# Mutating a minibinder against a head decoration protein

The starting design was a 93-residue minibinder that laid its β-strands, with neighboring loops and parts of two helices, against a head decoration protein from Aquaspirillaceae. All structures and binding effects described here were predicted by computation, not measured in a laboratory.

Target sequence: MTYKSQQNRIAFAGQISKAGESLARATGEQNVGTTPVVAGRFVALAAAGIKELSAVTDVLAGVVVRSPVQDSYSPDEYLSVGKIGHGDGIWVELEGAAARGDKVHVRAVAQAGKPAGKVLAAEVTDKTVPTDLYIINVAAGLAEIGRL

Starting design: ELWAEKKTVDGKTYLVALEISTDPDGKPIWQLNIYDDETGKNVGAYVGSNLKEIVEQMLERAKESPEKRKMVIKNLKLLKELLKEIKKELEKQ

Computed backbone of the complex, before any changes:
């Protein structure tokens, strides 16, 4: 029995899996948009804060870091937003199938049943933003992502 | 490990929660969240590798406006009170 396999690991959306130089210094941001943002999803940079992604031209601000008692952050609430640098890893919500080594794309434009901010292992034309991040592990509808 | 306490400052009550955990490599993760007890809204969120990094985030936020400075002063008071309670609890062990 190996304890390094994904079947022996519990992962949560927005859970920091490796606290490198950048995720340990995540910023406290305010949701200044009009809709909630969710732990384990990417968010967009906005004036004086962050907001839910809505366009492929949005600038990715980072990933919403989980907190002990809260998965969703309404407008005006504060939240921790993680920037993924070298040596960092974080669990994020996954849309579709992915494998270790796949390049991360982020859904910027929601579709029915496919919320903005999730990651994908493939481009969806006019809906996703490519990144220089990669899938490290997959478990239970989540992907651990990081920088190689 | 999660430490959480309700604390009142200037007639308002907050839930102050500090989680100290480690990543799989043993590196520390400190996460401070402060909630308005009446509304349940998060009014302060900080994450870092140690207490110094959390305070540094607070100090950077305080530079943004006089309103943010007042908020940070309050958040520092709440953190101080939580740390006192943690120290008391550890001394019982």
């Amino acid at each position: 029995m190996t304890y390094k396999s994904q079947q022996n690991r519990i992962a949560f959306a927005g859970q920091i899996s490796k606290a490198g130089e950048s995720l340990a210094r995540a910023t406290g941001e305010q949701n200044v948009g009009t809709t909630p943002v969710v732990a384990g999803r990417f968010v967009a940079l906005a004036a004086a804060g962050i907001k839910e992604l809505s366009a492929v031209t949005d600038v990715l601000a980072g990933v919403v870091v989980r907190s002990p008692v809260q998965d969703s952050y309404s407008p005006d609430e504060y939240l921790s937003v993680g920037k993924i640098g070298h040596g960092d890893g974080i669990w994020v919500e996954l849309e579709g199938a992915a494998a270790r080594g796949d390049k991360v794309h982020v859904r910027a434009v929601a579709q029915a049943g496919k919320p903005a901010g999730k990651v994908l292992a493939a481009e969806v034309t006019d809906k996703t933003v490519p990144t220089d991040l990669y899938i490290i592990n997959v478990a239970a509808g989540l992907a651990e992502i990081g920088r190689l | 490990e999660l430490w959480a306490e309700k604390k009142t400052v200037d007639g308002k009550t907050y839930l102050v929660a500090l989680e100290i955990s480690t990543d799989p490599d043993g590196k520390p993760i400190w996460q401070l969240n402060i909630y308005d007890d009446e509304t349940g809204k998060n009014v302060g969120a900080y994450v870092g590798s140690n207490l110094k990094e959390i305070v540094e985030q607070m100090l950077e936020r305080a530079k943004e406006s006089p309103e943010k400075r007042k908020m940070v002063i309050k958040n520092l008071k709440l953190l101080k009170e939580l740390l006192k309670e943690i120290k008391k609890e550890l001394e019982k062990q």

The binder made backbone-to-backbone hydrogen bonds from N42 to target Y78, and from G48 and S49 to target A24. Its E19 formed a salt bridge with target R66, whose backbone was hydrogen-bonded to binder Q31. Nonpolar contacts included binder I29 against target I16 and A19, and binder A45 against target Y78 and L79. The binder's first helix lay beside target R25, A26 and G28.

Each step made one mutation in the working design, the best design up to that point, and compared the variant with it.

## Step 1: I29->Y

Binder I29, on strand 3, rested against target I16 and A19 and was changed to tyrosine. Predicted affinity went sharply down. The variant could not be placed reliably on the target, so its contacts are unknown. The larger, more polar ring may not have fitted this nonpolar patch. I29 was kept.

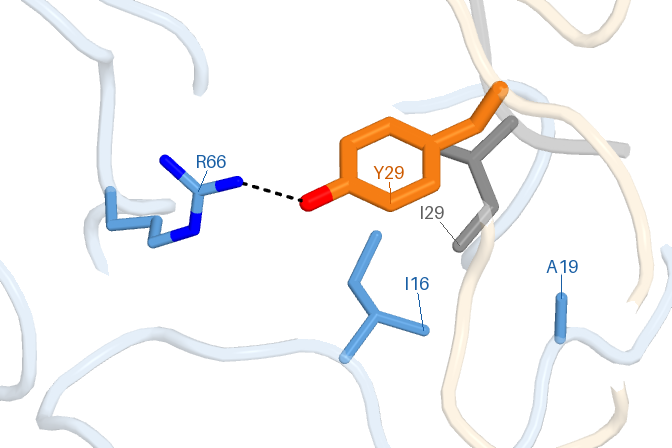
I29->Y near target I16, A19 and R66, with the old side chain in gray, the new one in orange and target residues in blue. These views use one predicted model apiece and draw its polar contacts as dashes; a bond that most other predictions lack is treated as absent in the text.

## Step 2: P24->N

Binder P24, a loop residue that only grazed target S17, became asparagine. The computed verdict was a large gain. N24 packed against target S17 and formed a backbone-to-backbone hydrogen bond with it, while binder D25 and N42 gained packing against target K18 and E77, respectively. Proline restricts the backbone and lacks an amide hydrogen, so replacing it probably freed the loop to pair with the target. This variant became the working design.

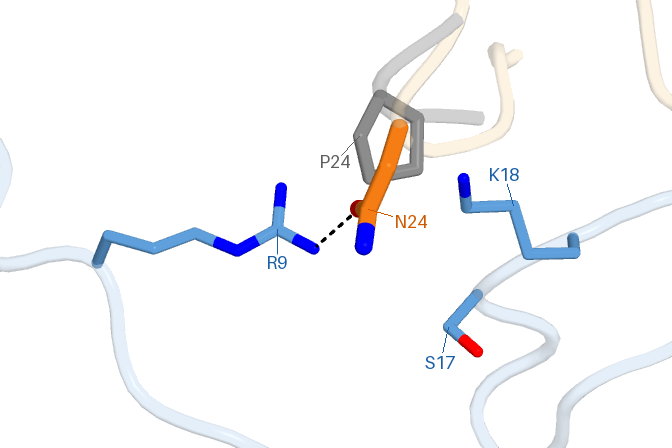
P24->N beside target R9, S17 and K18.

## Step 3: G44->M

Methionine replaced binder G44, which had only marginal contact with target Y78 from strand 4. The variant was predicted to bind about as well as the working design. M44 lay against target Y78, but binder A45 lost its packing on that ring, Q31 its packing on target S67, and Q57 its hydrogen bond to the target A26 backbone. These changes may have canceled out, and G44 stayed.

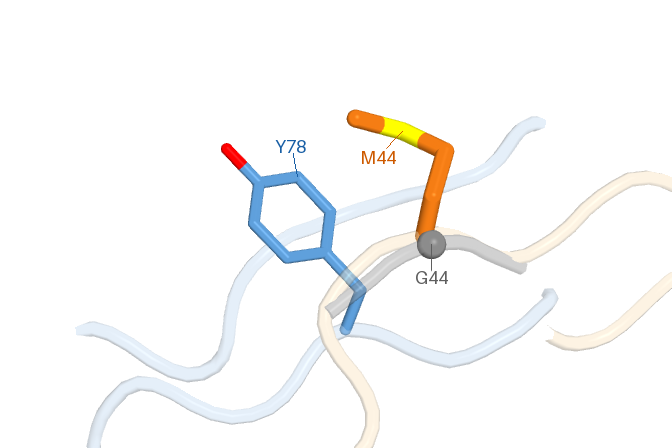
G44->M next to target Y78.

## Step 4: K68->R

On helix 2, binder K68 brushed target Q30 and Y78 and was exchanged for arginine. The modeled grip neither tightened nor loosened. R68 hydrogen-bonded to target Q30 and to the backbone of target A48. Such bonds may have done little more than replace bonds to water. The mutation was not carried forward.

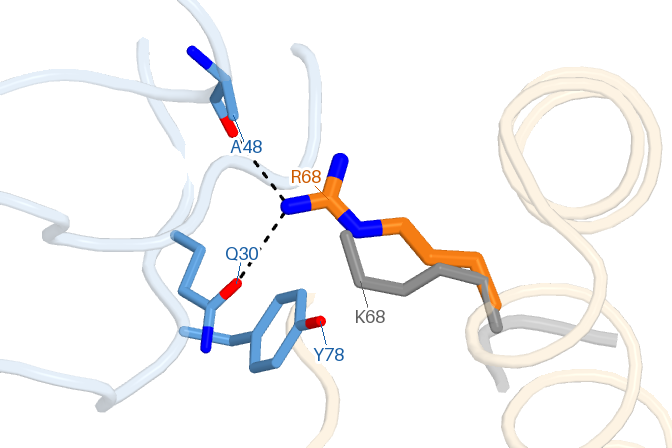
K68->R with target Q30, A48 and Y78.

## Step 5: Q31->R

Binder Q31, on strand 3, hydrogen-bonded to the backbone of target R66 and packed against target S67. With arginine in its place, predicted affinity fell steeply. R31 kept the hydrogen bond but pressed against target R66, bringing two positive charges together, and binder D23 lost its packing on target A19. Charge repulsion was the likeliest cause. Q31 was retained.

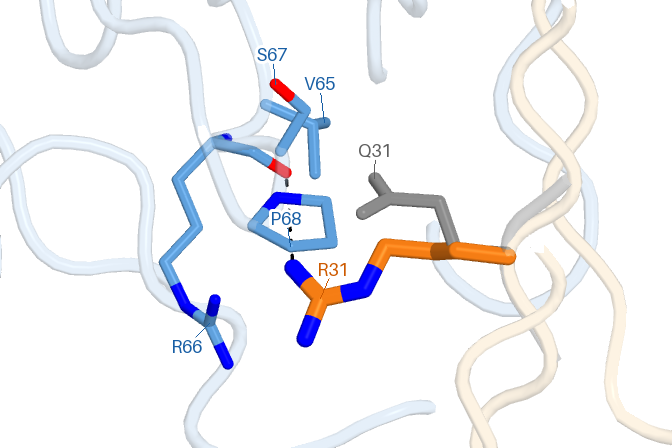
Q31->R alongside target V65, R66, S67 and P68.

## Step 6: N42->E

The binder's loop residue N42 hydrogen-bonded to target Q70, and held target E77 and Y78 through both packing and hydrogen bonds from its backbone. Once glutamate was introduced, the predicted interaction weakened greatly. The backbone bonds survived, but the bond to target Q70 and the packing on target E77 did not. A longer, negative side chain probably fitted poorly beside that acidic residue. N42 stayed.

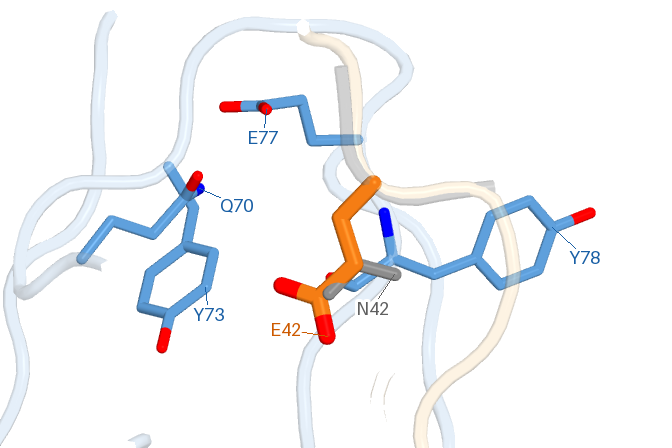
N42->E among target Q70, Y73, E77 and Y78.

## Step 7: E53->D

Binder E53, on helix 1, packed against target R25 and formed a salt bridge with it. When it was shortened to aspartate, predicted affinity came out flat. D53 kept only the packing, and binder Q57 lost its bond to the target A26 backbone. However, binder E56 and E60 gained salt bridges to target R25, which may have compensated. The working design was unchanged.

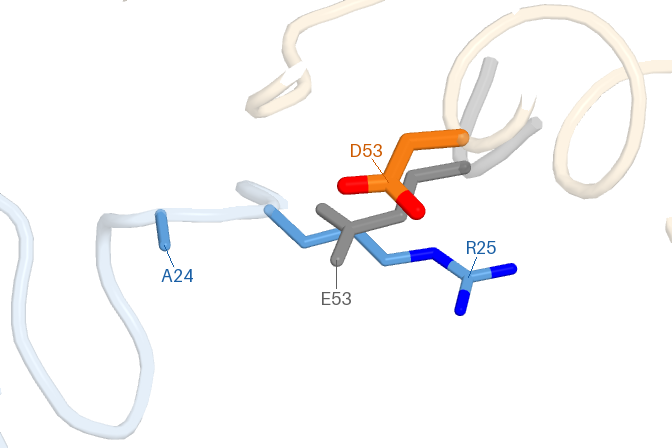
E53->D near target A24 and R25.

## Step 8: Y35->L

Leucine replaced binder Y35, a strand 3 residue that lay against target V69 and hydrogen-bonded to target Q70. The verdict was a gain in predicted binding. L35 kept only the contact with target V69, but binder N33 now packed on that valine too and hydrogen-bonded to target S67. Binder R61 gained packing on target G28, while binder Q31 lost its packing on target S67, and Q57 its bond to the target A26 backbone. The smaller nonpolar side chain may have let the strand settle more favorably. The working design now carried P24->N/Y35->L.

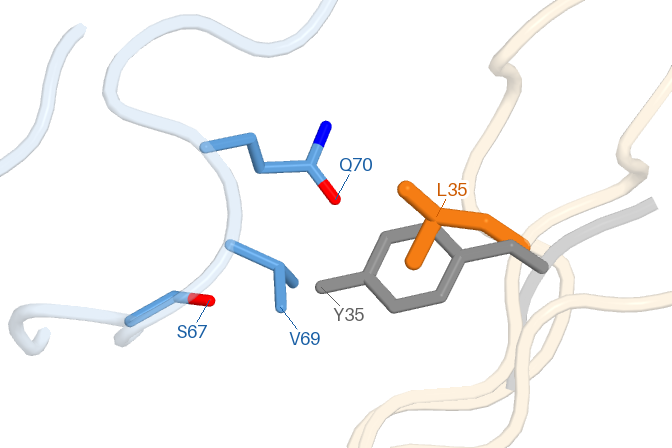
Y35->L with target S67, V69 and Q70.

## Step 9: E64->Q

Binder E64, on helix 1, had no lasting contact with the target and was changed to glutamine. The variant was computed to bind about the same. Q64 made no lasting contact either, suggesting that this charge lay too far away to matter. E64 was kept.

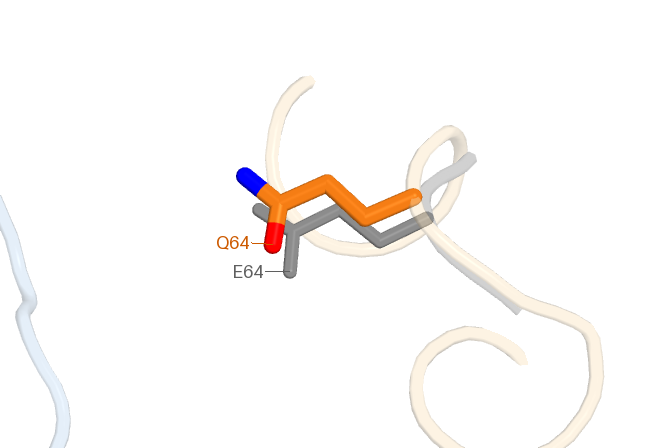
E64->Q, with no target residue close enough to be drawn.

## Step 10: N33->Q

Binder N33, on strand 3, hydrogen-bonded to target S67 and touched target V69. When it was lengthened to glutamine, the predicted grip was neither firmer nor looser. Q33 packed against both residues without the hydrogen bond, and binder V47 gained contact with target S80. Packing apparently made up for the lost bond. The mutation was set aside.

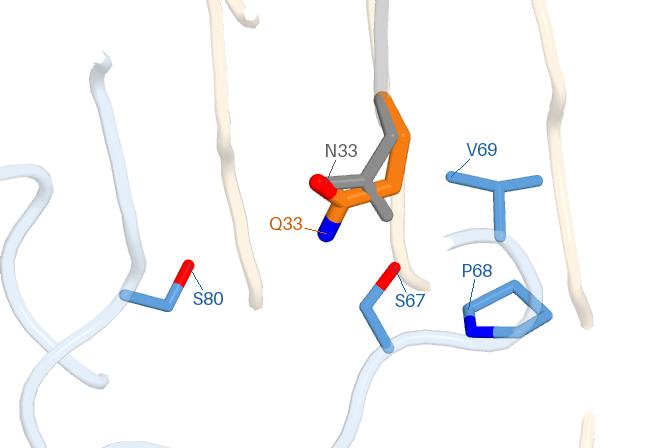
N33->Q near target S67, P68, V69 and S80.

## Step 11: Q31->N

Binder Q31, still bonded to the backbone of target R66, was shortened to asparagine. With this mutation, predicted affinity stayed where it was. N31 made the same hydrogen bond, and binder V47 gained packing on target S80. Either neutral amide seemed able to reach the backbone without the repulsion that arginine had brought. Q31 remained.

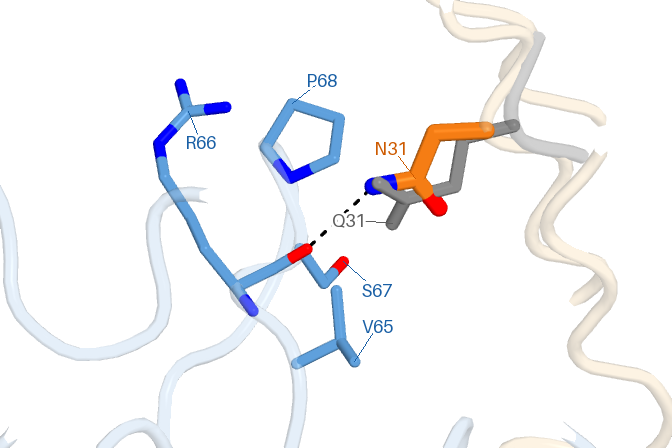
Q31->N beside target V65, R66, S67 and P68.

## Step 12: E53->Q

Binder E53 still packed and paired its charge with target R25. Once neutral glutamine was introduced, the modeled interaction persisted at about the same strength. Q53 lost both contacts and merely skimmed target A24. Together with the aspartate variant, this suggested that the salt bridge contributed little overall. E53 was left in place.

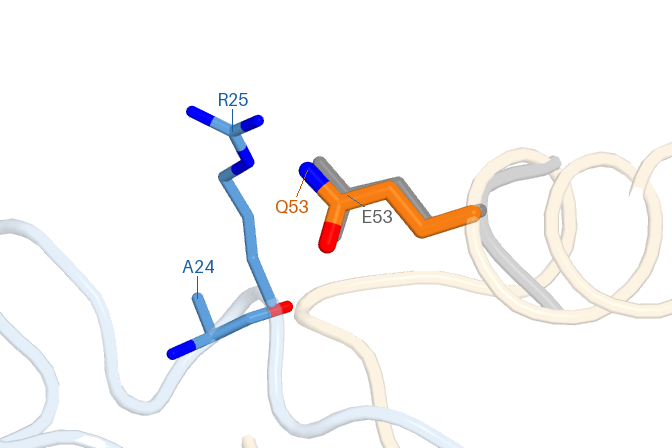
E53->Q next to target A24 and R25.

## Step 13: E38->K

Binder E38, a loop residue with no consistent partner on the target, had its charge reversed by mutation to lysine. Predicted affinity registered as level. K38 found no partner either, which probably explains why the sign of the charge made so little difference. The mutation was not adopted.

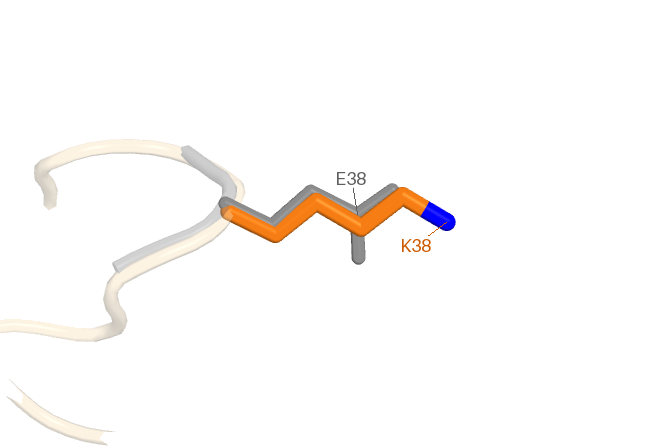
E38->K, with no target residue near enough to show.

## Step 14: I20->V

Binder I20, on strand 2, made no stable contact with the target and was trimmed to valine. The computed verdict was neutral. V20 likewise stayed out of the interface. Both residues are β-branched and favor strands, so the sheet was probably little disturbed. I20 was retained.

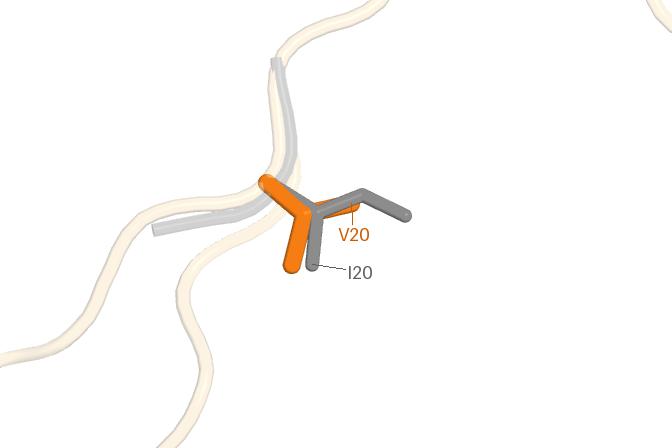
I20->V, with no target residue within drawing range.

## Step 15: L35->I

Binder L35, resting against target V69, was exchanged for its isomer isoleucine. The variant was expected to bind about equally well. I35 preserved that contact. Binder K41 gained a hydrogen bond to the target P75 backbone and a salt bridge with target D76, while binder R61 lost its packing on target G28. Either aliphatic side chain appeared to suit the site, and L35 stayed.

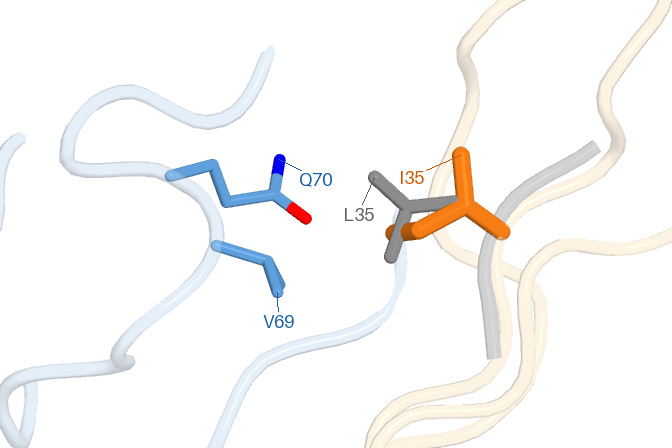
L35->I beside target V69 and Q70.

## Step 16: E19->I

Binder E19, on strand 2, formed a salt bridge with target R66 and packed against target P68. With isoleucine there, predicted affinity fell. I19 still touched the proline but could not pair with the arginine. Binder L2 and L35 also lost their packing on target P68 and V69, respectively, although binder Q57 regained its bond to the target A26 backbone. The salt bridge may have helped hold this target loop against the sheet. E19 was kept.

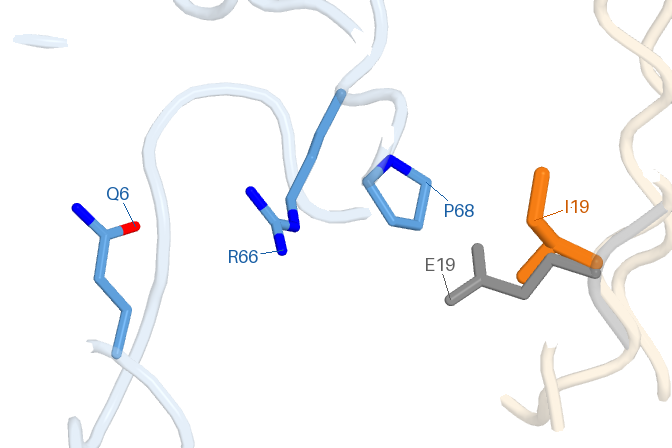
E19->I with target Q6, R66 and P68.

## Step 17: N42->Y

Binder N42, with its hydrogen bonds to target Q70, E77 and Y78, was changed to tyrosine. Once the ring was introduced, the predicted interaction weakened severely. Y42 kept the backbone pairing with target Y78, hydrogen-bonded to target S67 and the Q70 backbone, and packed against target Q70, Y73, E77 and Y78. Yet its backbone bond to target E77 was gone, binder N33 lost its contacts with target S67 and V69, and binder E53 lost its packing on target R25. Like glutamate, tyrosine probably disrupted a fit suited to a small amide. N42 remained.

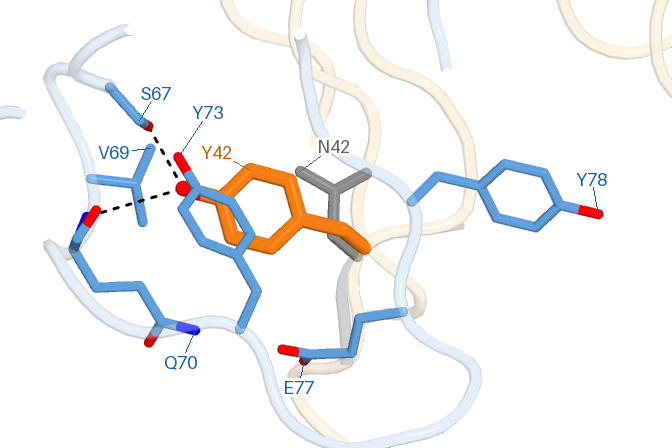
N42->Y among target S67, V69, Q70, Y73, E77 and Y78.

## Step 18: Y46->K

Lysine replaced binder Y46, which made only glancing contact with target S80 from strand 4. The predicted grip held about steady. K46 touched that serine just as lightly, suggesting that neither side chain contributed much. Binder R61 lost its packing on target G28 and Y78 at no evident cost. The mutation was not kept.

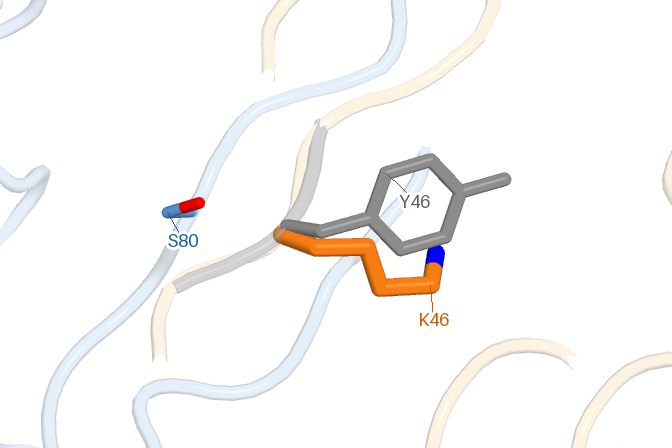
Y46->K near target S80.

## The final design: P24->N/Y35->L

The best design carried P24->N/Y35->L. It was predicted to bind far better than the starting design, and its interface was modeled with confidence.

Final sequence: ELWAEKKTVDGKTYLVALEISTDNDGKPIWQLNILDDETGKNVGAYVGSNLKEIVEQMLERAKESPEKRKMVIKNLKLLKELLKEIKKELEKQ

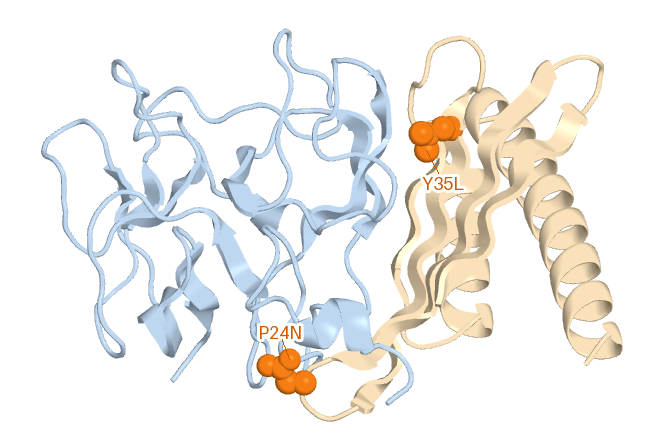
The final complex, with the target in pale blue, the binder in pale orange and the side chains changed by P24->N/Y35->L as orange spheres.

## What this target wants from a binder

The predictions favor backbone pairing with target S17, Y78 and A24, supplied here by binder positions 24, 42 and 48. At position 24 they prefer asparagine to proline, probably because it frees the backbone. At position 42 they favor a small neutral amide that can reach target Q70.

Along the target loop from R66 to Q70, the predictions favor an acidic residue at binder position 19 and a medium-sized aliphatic residue, leucine or isoleucine, at 35. Asparagine and glutamine serve about equally at binder positions 31 and 33. Isoleucine at 29 suits the nonpolar patch of target I16 and A19.

The binder changes to avoid, according to the predictions, are tyrosine at 29, glutamate or tyrosine at 42, a positive charge at 31 and a nonpolar replacement for the acid at 19. The mutations tried at binder positions 20, 38, 44, 46, 53, 64 and 68 made little predicted difference, even when they added contacts. Overall, the predictions favor side chains that fit their site while leaving neighboring contacts room to form.